Side-chain replacements in a nanobody against Culicoides CSON006201

The target is the CSON006201 protein from Culicoides: MVPSEIQLTSEQKKFITTSWLMIRPALMDHGVHIFVEFFERFPDNQQYFPKFQGVPISKINQFPAVRIHALNLISMFDKTISMFELEGGMEEIARIWEELGQSHKSRSLPKQSFLDIRQVILDYFARVMQLSETHKKSYGTLIDWVYEIFFDRQFS

The starting nanobody, numbered sequentially rather than by an antibody scheme: QVQLQESGGGLVQAGGSLRLSCAASGSISSKSNMGWYRQAPGKEREFVATILGGGDTLYADSVKGRFTISRDNAKNTVYLQMNSLKPEDTAVYYCAVTKLSPPDYGRVYSYWGQGTQVTVSS

Backbone model:
């Protein structure tokens, strides 16, 4: 299935690329904060991560498997955003998210879990980068677009 | 707790210059990001400039080449030099800090000043 065109203007893409530089120097730390907040707000989701499902929330940020998972999550966004201005970049973004969706077919993670973490990610980015509501929506549009590609492959 | 106080705003004619200052009280790491945002009446607050903990700077396109952000870590102060001011730069300017060193695991704290008015007459 061919993904729809992303509904971001050139100005919105440039804002995302520029603001993302606030995150890039500390990707691991941001990823870990997102996961800690995710499990604090939506604790039932921890059951879907066998390597750390029994780790207390107070120790989550120290656990090696959490840090690896956190880096993988935030690095997908870093890779995605780095391609916005590249020739063929949007096609490559679609390809890496299709591949990610394929790899998640066997994990039985419910769609609601991805919607839960979307809420956490957006609130986190808005807080850390001091985003306006309009700019927060631009990140939301990006997540929704890559989620469309991801869910199409994961649940197909 | 971090408290931020902006100063240096005022009335200036188009083409003029102003320098904003933001002094932080409390514990601020030299590795924290410090930035400037602005809000015109009836509009959303918008990003202007930030200086990262490592010294790199980021600017909104609307101010690139006209505004310069800098910081003095010894004074816990960030500055915004605003040159070639335009009427559309009229806004309340806010200083903000994002503190990455947590008192707890899941929270990153952002602190805002009370704002300083900048008015650019045509």
């Amino acid at each position: 299935m061919v993904p729809s065109e992303i509904q971001l203007t050139s100005e919105q893409k440039k804002f995302i690329t520029t603001s993302w530089l606030m995150i890039r120097p500390a990707l691991m730390d941001h990823g870990v904060h997102i996961f800690v907040e995710f499990f604090e707000r939506f604790p039932d989701n921890q059951q879907y991560f066998p390597k750390f499902q029994g780790v207390p929330i107070s120790k989550i940020n120290q656990f090696p498997a959490v840090r690896i998972h956190a880096l993988n999550l935030i690095s997908m966004f870093d890779k995605t955003i780095s391609m916005f201005e590249l020739e063929g970049g949007m096609e490559e973004i679609a390809r890496i998210w299709e591949e990610l969706g394929q790899s998640h077919k066997s994990r039985s993670l419910p769609k609601q879990s991805f919607l839960d973490i979307r809420q956490v990610i957006l609130d986190y980015f808005a807080r850390v980068m001091q985003l306006s509501e309009t700019h927060k929506k631009s990140y939301g549009t990006l997540i929704d677009w890559v989620y469309e590609i991801f869910f199409d492959r994961q649940f197909s | 707790q971090v408290q931020l106080q902006e100063s240096g705003g005022g009335l200036v004619q188009a083409g003029g210059s102003l320098r904003l200052s933001c002094a932080a009280s409390g514990s601020i790491s030299s590795k924290s990001n410090m930035g400037w945002y602005r809000q015109a009446p009836g509009k959303e607050r918008e990003f202007v400039a930030t200086i990262l903990g490592g010294g790199d700077t980021l600017y909104a396109d609307s101010v690139k080449g006209r505004f310069t952000i800098s910081r003095d870590n010894a004074k816990n102060t960030v500055y915004l030099q605003m040159n070639s001011l335009k009427p559309e730069d009229t806004a309340v300017y806010y200083c903000a800090v994002t503190k990455l060193s947590p008192p707890d695991y899941g929270r990153v704290y952002s602190y805002w000043g009370q704002g300083t008015q900048v008015t650019v007459s045509s």

Every structure and every effect on binding described here is a computed prediction, not a measurement.

1. The first design makes the replacement L52D in CDR2, where the binder's leucine rests against target L21 and M22. All told, the L52D variant is predicted to bind more weakly than its parent, the best design so far and here the starting sequence. No reliable bound arrangement emerges. Aspartate is probably a poor substitute because it brings a charge, which prefers water, to a nonpolar patch. L52 stays.

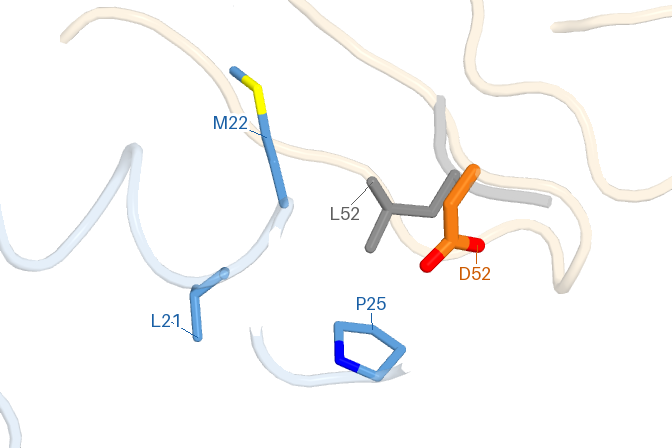
L52D laid onto the parent's pose, with the old side chain in gray, the new one in orange and target L21, M22 and P25 in blue. Throughout, dashed lines are the polar contacts of just the one model drawn; some don't hold up in repeat predictions, and the text doesn't count them.

2. L58V shortens another CDR2 leucine that lies against target L21 and M22. Carrying L58V, the binder is expected to attach much more firmly. The valine meets target T18 and L21, while elsewhere binder L52 gains contact with target P25 and binder R107 loses its salt bridge to target E37. A compact nonpolar side chain may let CDR2 settle better along this target helix. This design becomes the parent.

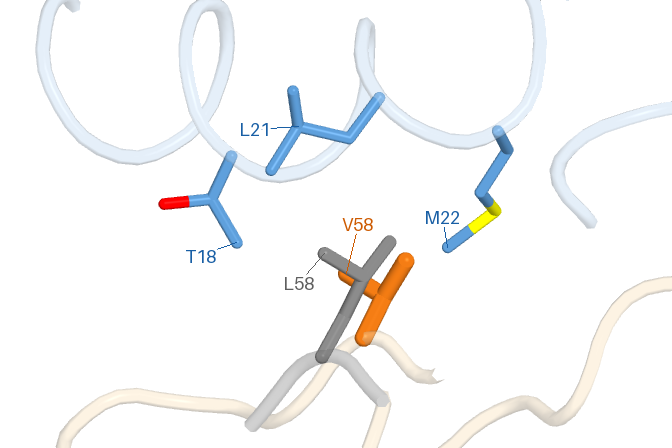
L58V with target T18, L21 and M22.

3. G106S adds a side chain to a CDR3 glycine that only grazes target H33, V36, E37 and E40. The replacement sharply reduces predicted affinity, and the variant cannot be placed on the target with any certainty. The loop may need glycine's backbone freedom, or there may be no room for a side chain so near the target. G106 is kept.

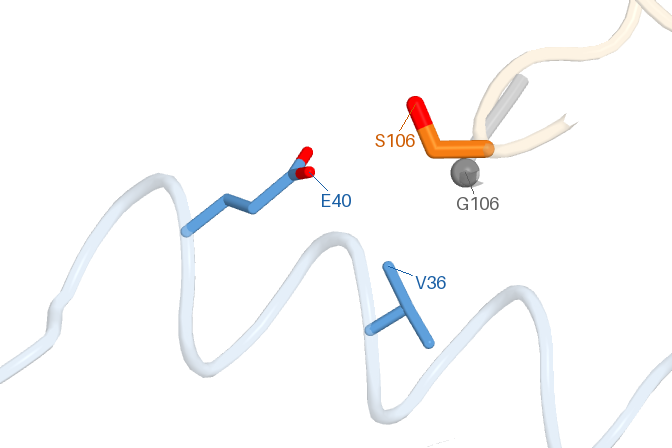
G106S with target V36 and E40.

4. T98Y puts an aromatic ring at a CDR3 position where threonine leans on target V128 and hydrogen-bonds to its backbone and to target Q130. On evaluation, this design is predicted to bind far more weakly than the parent. Its binding mode is unresolved, but tyrosine is plausibly too large for the space that threonine fills. The replacement is dropped.

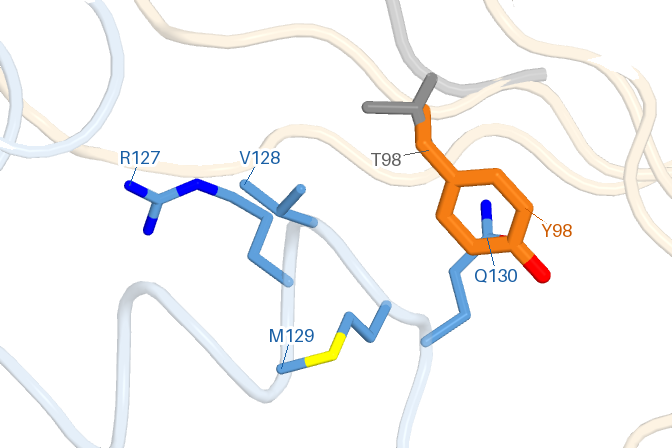
T98Y laid onto the parent's pose, beside target R127, V128, M129 and Q130.

5. S110D replaces a CDR3 serine that hydrogen-bonds to the backbone of target R127. Overall, the modelled S110D variant binds much more weakly, with no dependable pose. Aspartate is larger than serine, is charged and cannot donate a hydrogen bond from its side chain, so it likely fits badly this close to the target's backbone. The parent is unchanged.

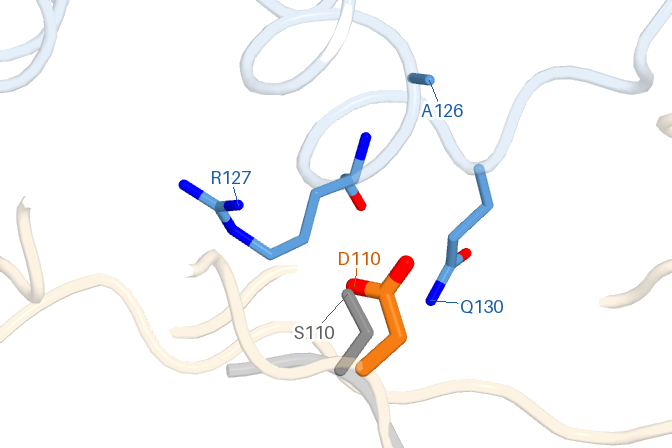
S110D superimposed on the parent's pose, near target A126, R127 and Q130.

6. L52I swaps the CDR2 leucine, now touching target M22 and P25, for its isomer. With L52I, the binder is predicted to attach far less firmly, and its position on the target becomes uncertain. Size and nonpolar character hardly change, which points to shape: isoleucine branches next to the backbone and may not fit where leucine does. Leucine remains.

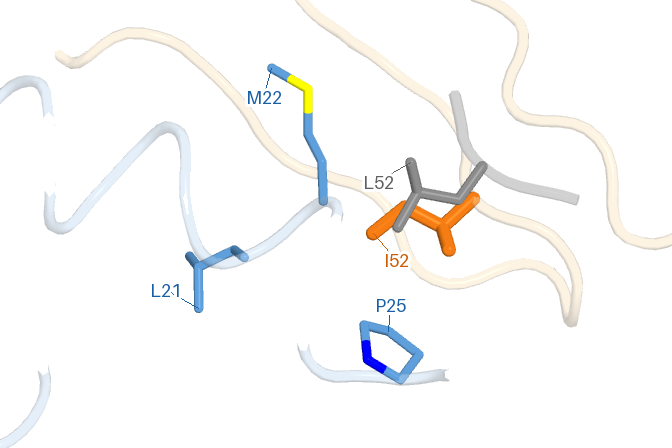
L52I with target L21, M22 and P25.

7. A96V enlarges an alanine at the base of CDR3 that makes only glancing contact with target Q130. The replacement greatly lowers computed affinity and yields no trustworthy complex. The added methyl groups may crowd the spot where binder Y37 and W112 receive target Q130. A light contact need not mean that there is space to fill, and A96 stays.

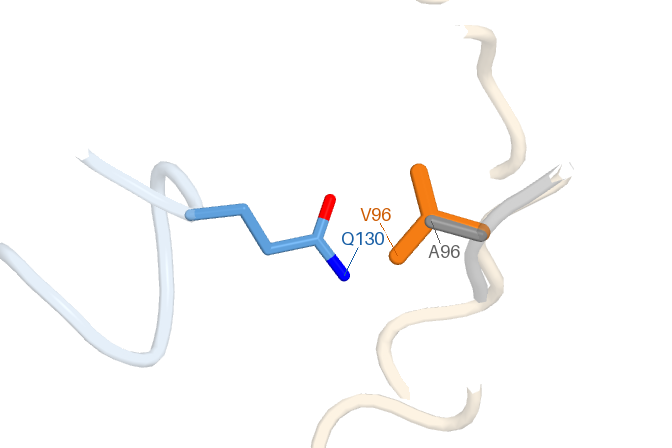
A96V laid onto the parent's pose, next to target Q130.

8. N33S shortens a CDR1 asparagine that just brushes target M22. When evaluated, this binder is expected to bind much more weakly than the parent, and it finds no well-defined placement. So faint a contact does not explain so large a loss, although the asparagine might help support the binder's own loops. N33 is retained.

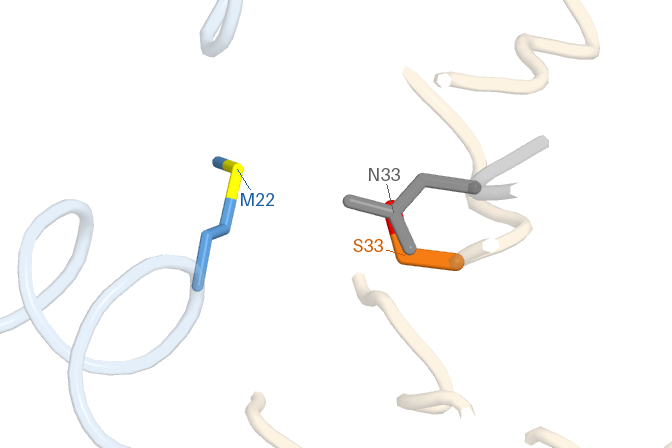
N33S with target M22.

9. L52V puts a shorter nonpolar residue in place of the CDR2 leucine that spans target M22 and P25. On balance, the L52V variant is predicted to bind more weakly. Valine still meets M22 but no longer reaches P25, which suggests that leucine's reach matters along with its shape. The contacts leave open why valine costs less than isoleucine. The parent keeps L52.

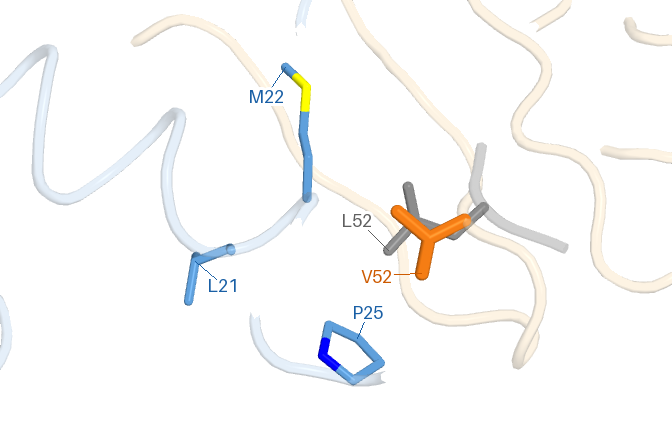
L52V with target L21, M22 and P25.

10. T98V exchanges a hydroxyl for a methyl group in the CDR3 threonine that sits against target V128 and hydrogen-bonds to its backbone and to target Q130. Carrying T98V, the binder is expected to attach more firmly. Valine keeps the V128 contact without those bonds. Hydrogen bonds from binder Y37 to target Q130 and from binder S110 to the target R127 backbone also disappear. Given the result with tyrosine, a compact nonpolar fit seems to matter more here than hydrogen bonding. This design, with L58V and T98V, is the new parent.

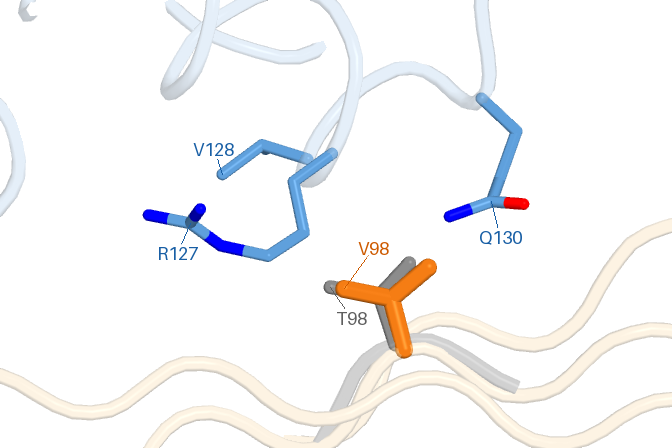
T98V with target R127, V128 and Q130.

11. P102Q replaces a CDR3 proline that has only marginal contact with target H33. The replacement is about neutral with respect to predicted affinity. Glutamine forms no lasting contact with the target, so this side chain probably contributes little to the interface, and the loop appears to manage without a ring here. The parent stands, with P102.

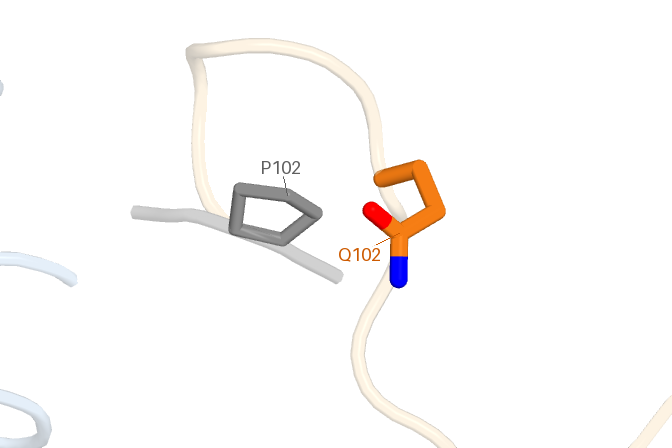
P102Q, with the parent laid onto the new pose and no target residue near enough to draw.

12. S110Y introduces a ring at the CDR3 serine, which in the present parent hydrogen-bonds to target Q130. Evaluation predicts far weaker binding than for the parent, and gives no clear picture of the complex. Tyrosine also has a hydroxyl, but holds it much farther out on a bulky group that probably cannot fit beside Q130. Serine is kept.

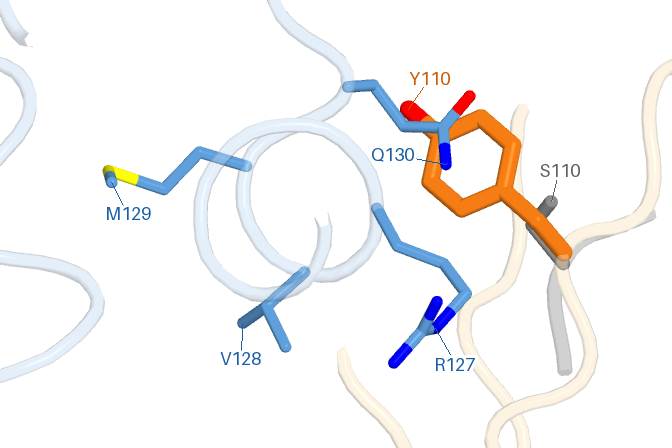
S110Y laid onto the parent's pose, beside target R127, V128, M129 and Q130.

13. V108A trims a CDR3 valine nestled among target H33, Y124 and V128. All told, the V108A variant is computed to bind much more weakly. Alanine only skims target R127 and V128, and a new contact between binder Y105 and target V36 does not make up the difference. The likely cost is leaving a largely nonpolar hollow on the target unfilled. V108 stays.

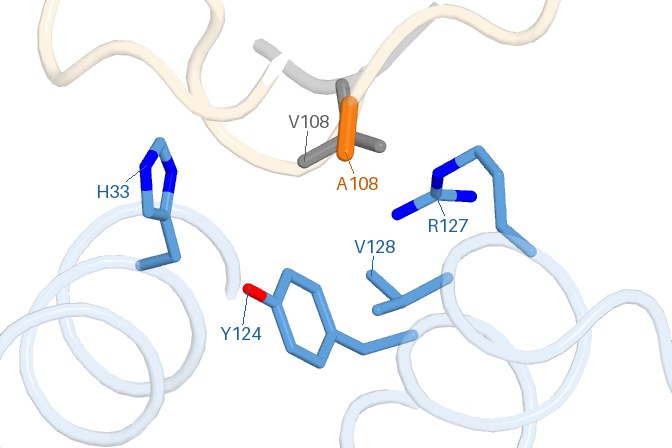
V108A with target H33, Y124, R127 and V128.

14. S110M places a long, flexible, nonpolar side chain where the binder's serine hydrogen-bonds to target Q130. With S110M, the binder is predicted to hold the target far less firmly, and no convincing pose is found. Aspartate, tyrosine and methionine differ widely in chemistry but are all larger than serine, so limited room is the simplest common explanation. The replacement is not carried forward.

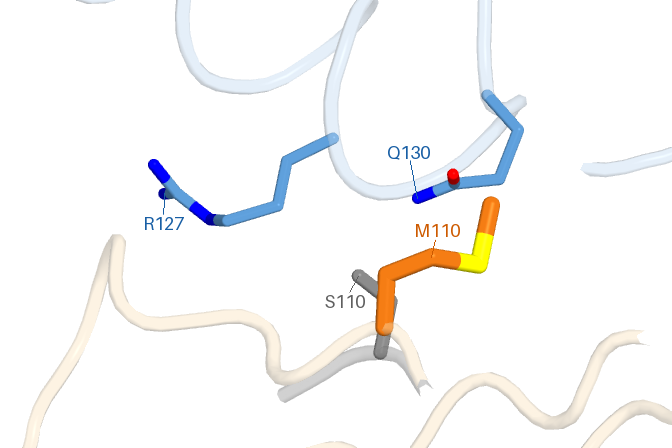
S110M superimposed on the parent's pose, near target R127 and Q130.

15. V58W sets tryptophan at the CDR2 position where valine now touches target T18, L21 and M22. The replacement strongly reduces modelled affinity and leaves the bound orientation in doubt. Valine does better here than either leucine or tryptophan, which suggests that the binder approaches this helix too closely for extra nonpolar bulk to help. V58 remains.

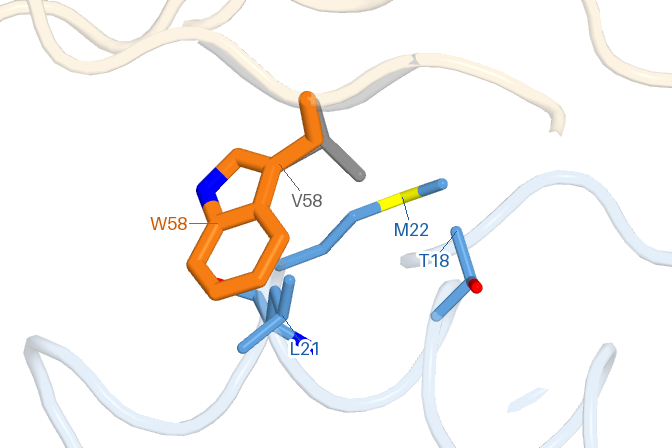
V58W laid onto the parent's pose, beside target T18, L21 and M22.

16. G106K gives a long, positively charged side chain to the CDR3 glycine at the fringe of target H33, V36 and E37. Once evaluated, this design is expected to bind far more weakly than the parent. It has no settled pose, despite the acidic target residues nearby. Since the much smaller serine is also costly, the position probably depends on glycine's flexibility or its lack of a side chain. G106 is retained.

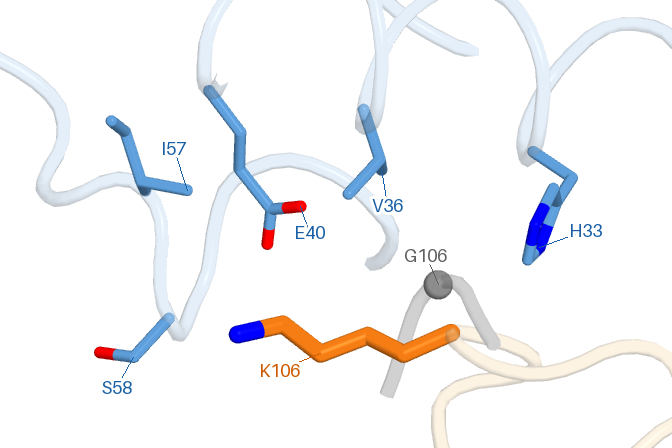
G106K with target H33, V36, E40, I57 and S58.

17. R107V replaces the CDR3 arginine that, in this parent, forms a salt bridge with target E40. Overall, the R107V variant is predicted to bind much more weakly, and its contacts cannot be reliably assigned. Valine has neither the charge nor the length to pair with glutamate, which is a likely cause, though its branching could also disturb the loop. Arginine stays.

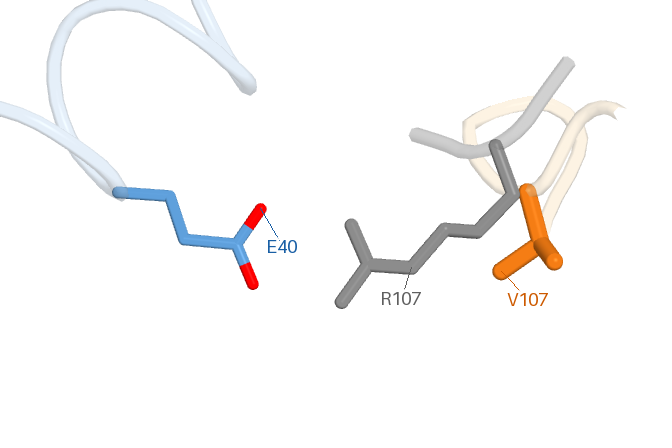
R107V laid onto the parent's pose, next to target E40.

18. S101P puts proline at a CDR3 serine whose backbone hydrogen-bonds to target H33. Carrying S101P, the binder is expected to attach more firmly. The backbone bond persists, and the gains lie in neighboring binder residues: L100 meets target V128, P103 rests on target H33, and D104 forms a salt bridge with target R67. Binder S110 loses its hydrogen bond to target Q130. Proline restricts the backbone and may hold CDR3 in a shape that presents these neighbors well. The replacement is kept.

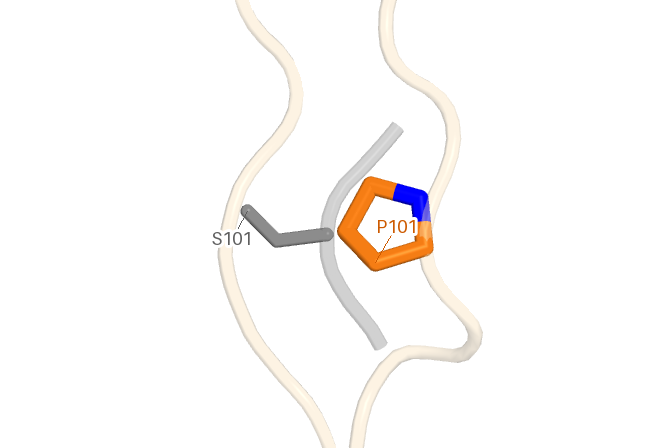
S101P, with no target residue close enough to draw.

The best design overall carries L58V, T98V and S101P. It is predicted to bind far more strongly than the starting nanobody, and its interface is modelled with confidence.

Its sequence is: QVQLQESGGGLVQAGGSLRLSCAASGSISSKSNMGWYRQAPGKEREFVATILGGGDTVYADSVKGRFTISRDNAKNTVYLQMNSLKPEDTAVYYCAVVKLPPPDYGRVYSYWGQGTQVTVSS

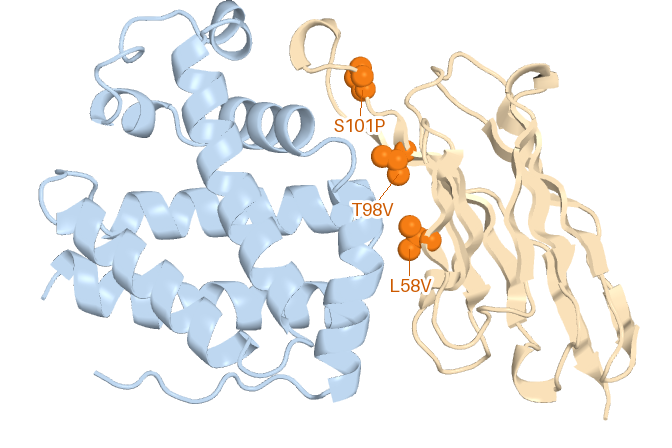
The whole final complex, with the target in pale blue, the binder in pale orange and the side chains changed by L58V, T98V and S101P as orange spheres.

Against the target patch formed by T18, L21, M22 and P25, the predictions favor nonpolar side chains of closely matched shape. That means leucine at binder position 52 and the smaller valine at 58, with binder F47 and T50 also lying against target M22.

Around target H33, Y124 and V128, they favor valine at binder positions 98 and 108, accompanied by L100. The rest of CDR3 does best with proline at 101, glycine at 106 and arginine at 107, while position 102 accepts either proline or glutamine. In this loop shape, binder R107 and D104 pair with target E40 and R67, respectively, and binder P103 lies against target D29, V32 and H33.

Near target Q130, the predictions favor keeping the binder's small A96 and S110. The framework takes part as well, with binder Y37 and W112 against target Q130 and binder E44 hydrogen-bonded to target S132 and T134, although no replacement tests these positions.

The binder changes to avoid are added bulk at 58, 96, 98 or 110, a side chain at 106, a shorter one at 108, loss of the charge at 107, and departures from L52 or N33. Across this interface, the predictions favor a close fit and a well-shaped CDR3 over larger side chains, even where a residue seems hardly to touch the target.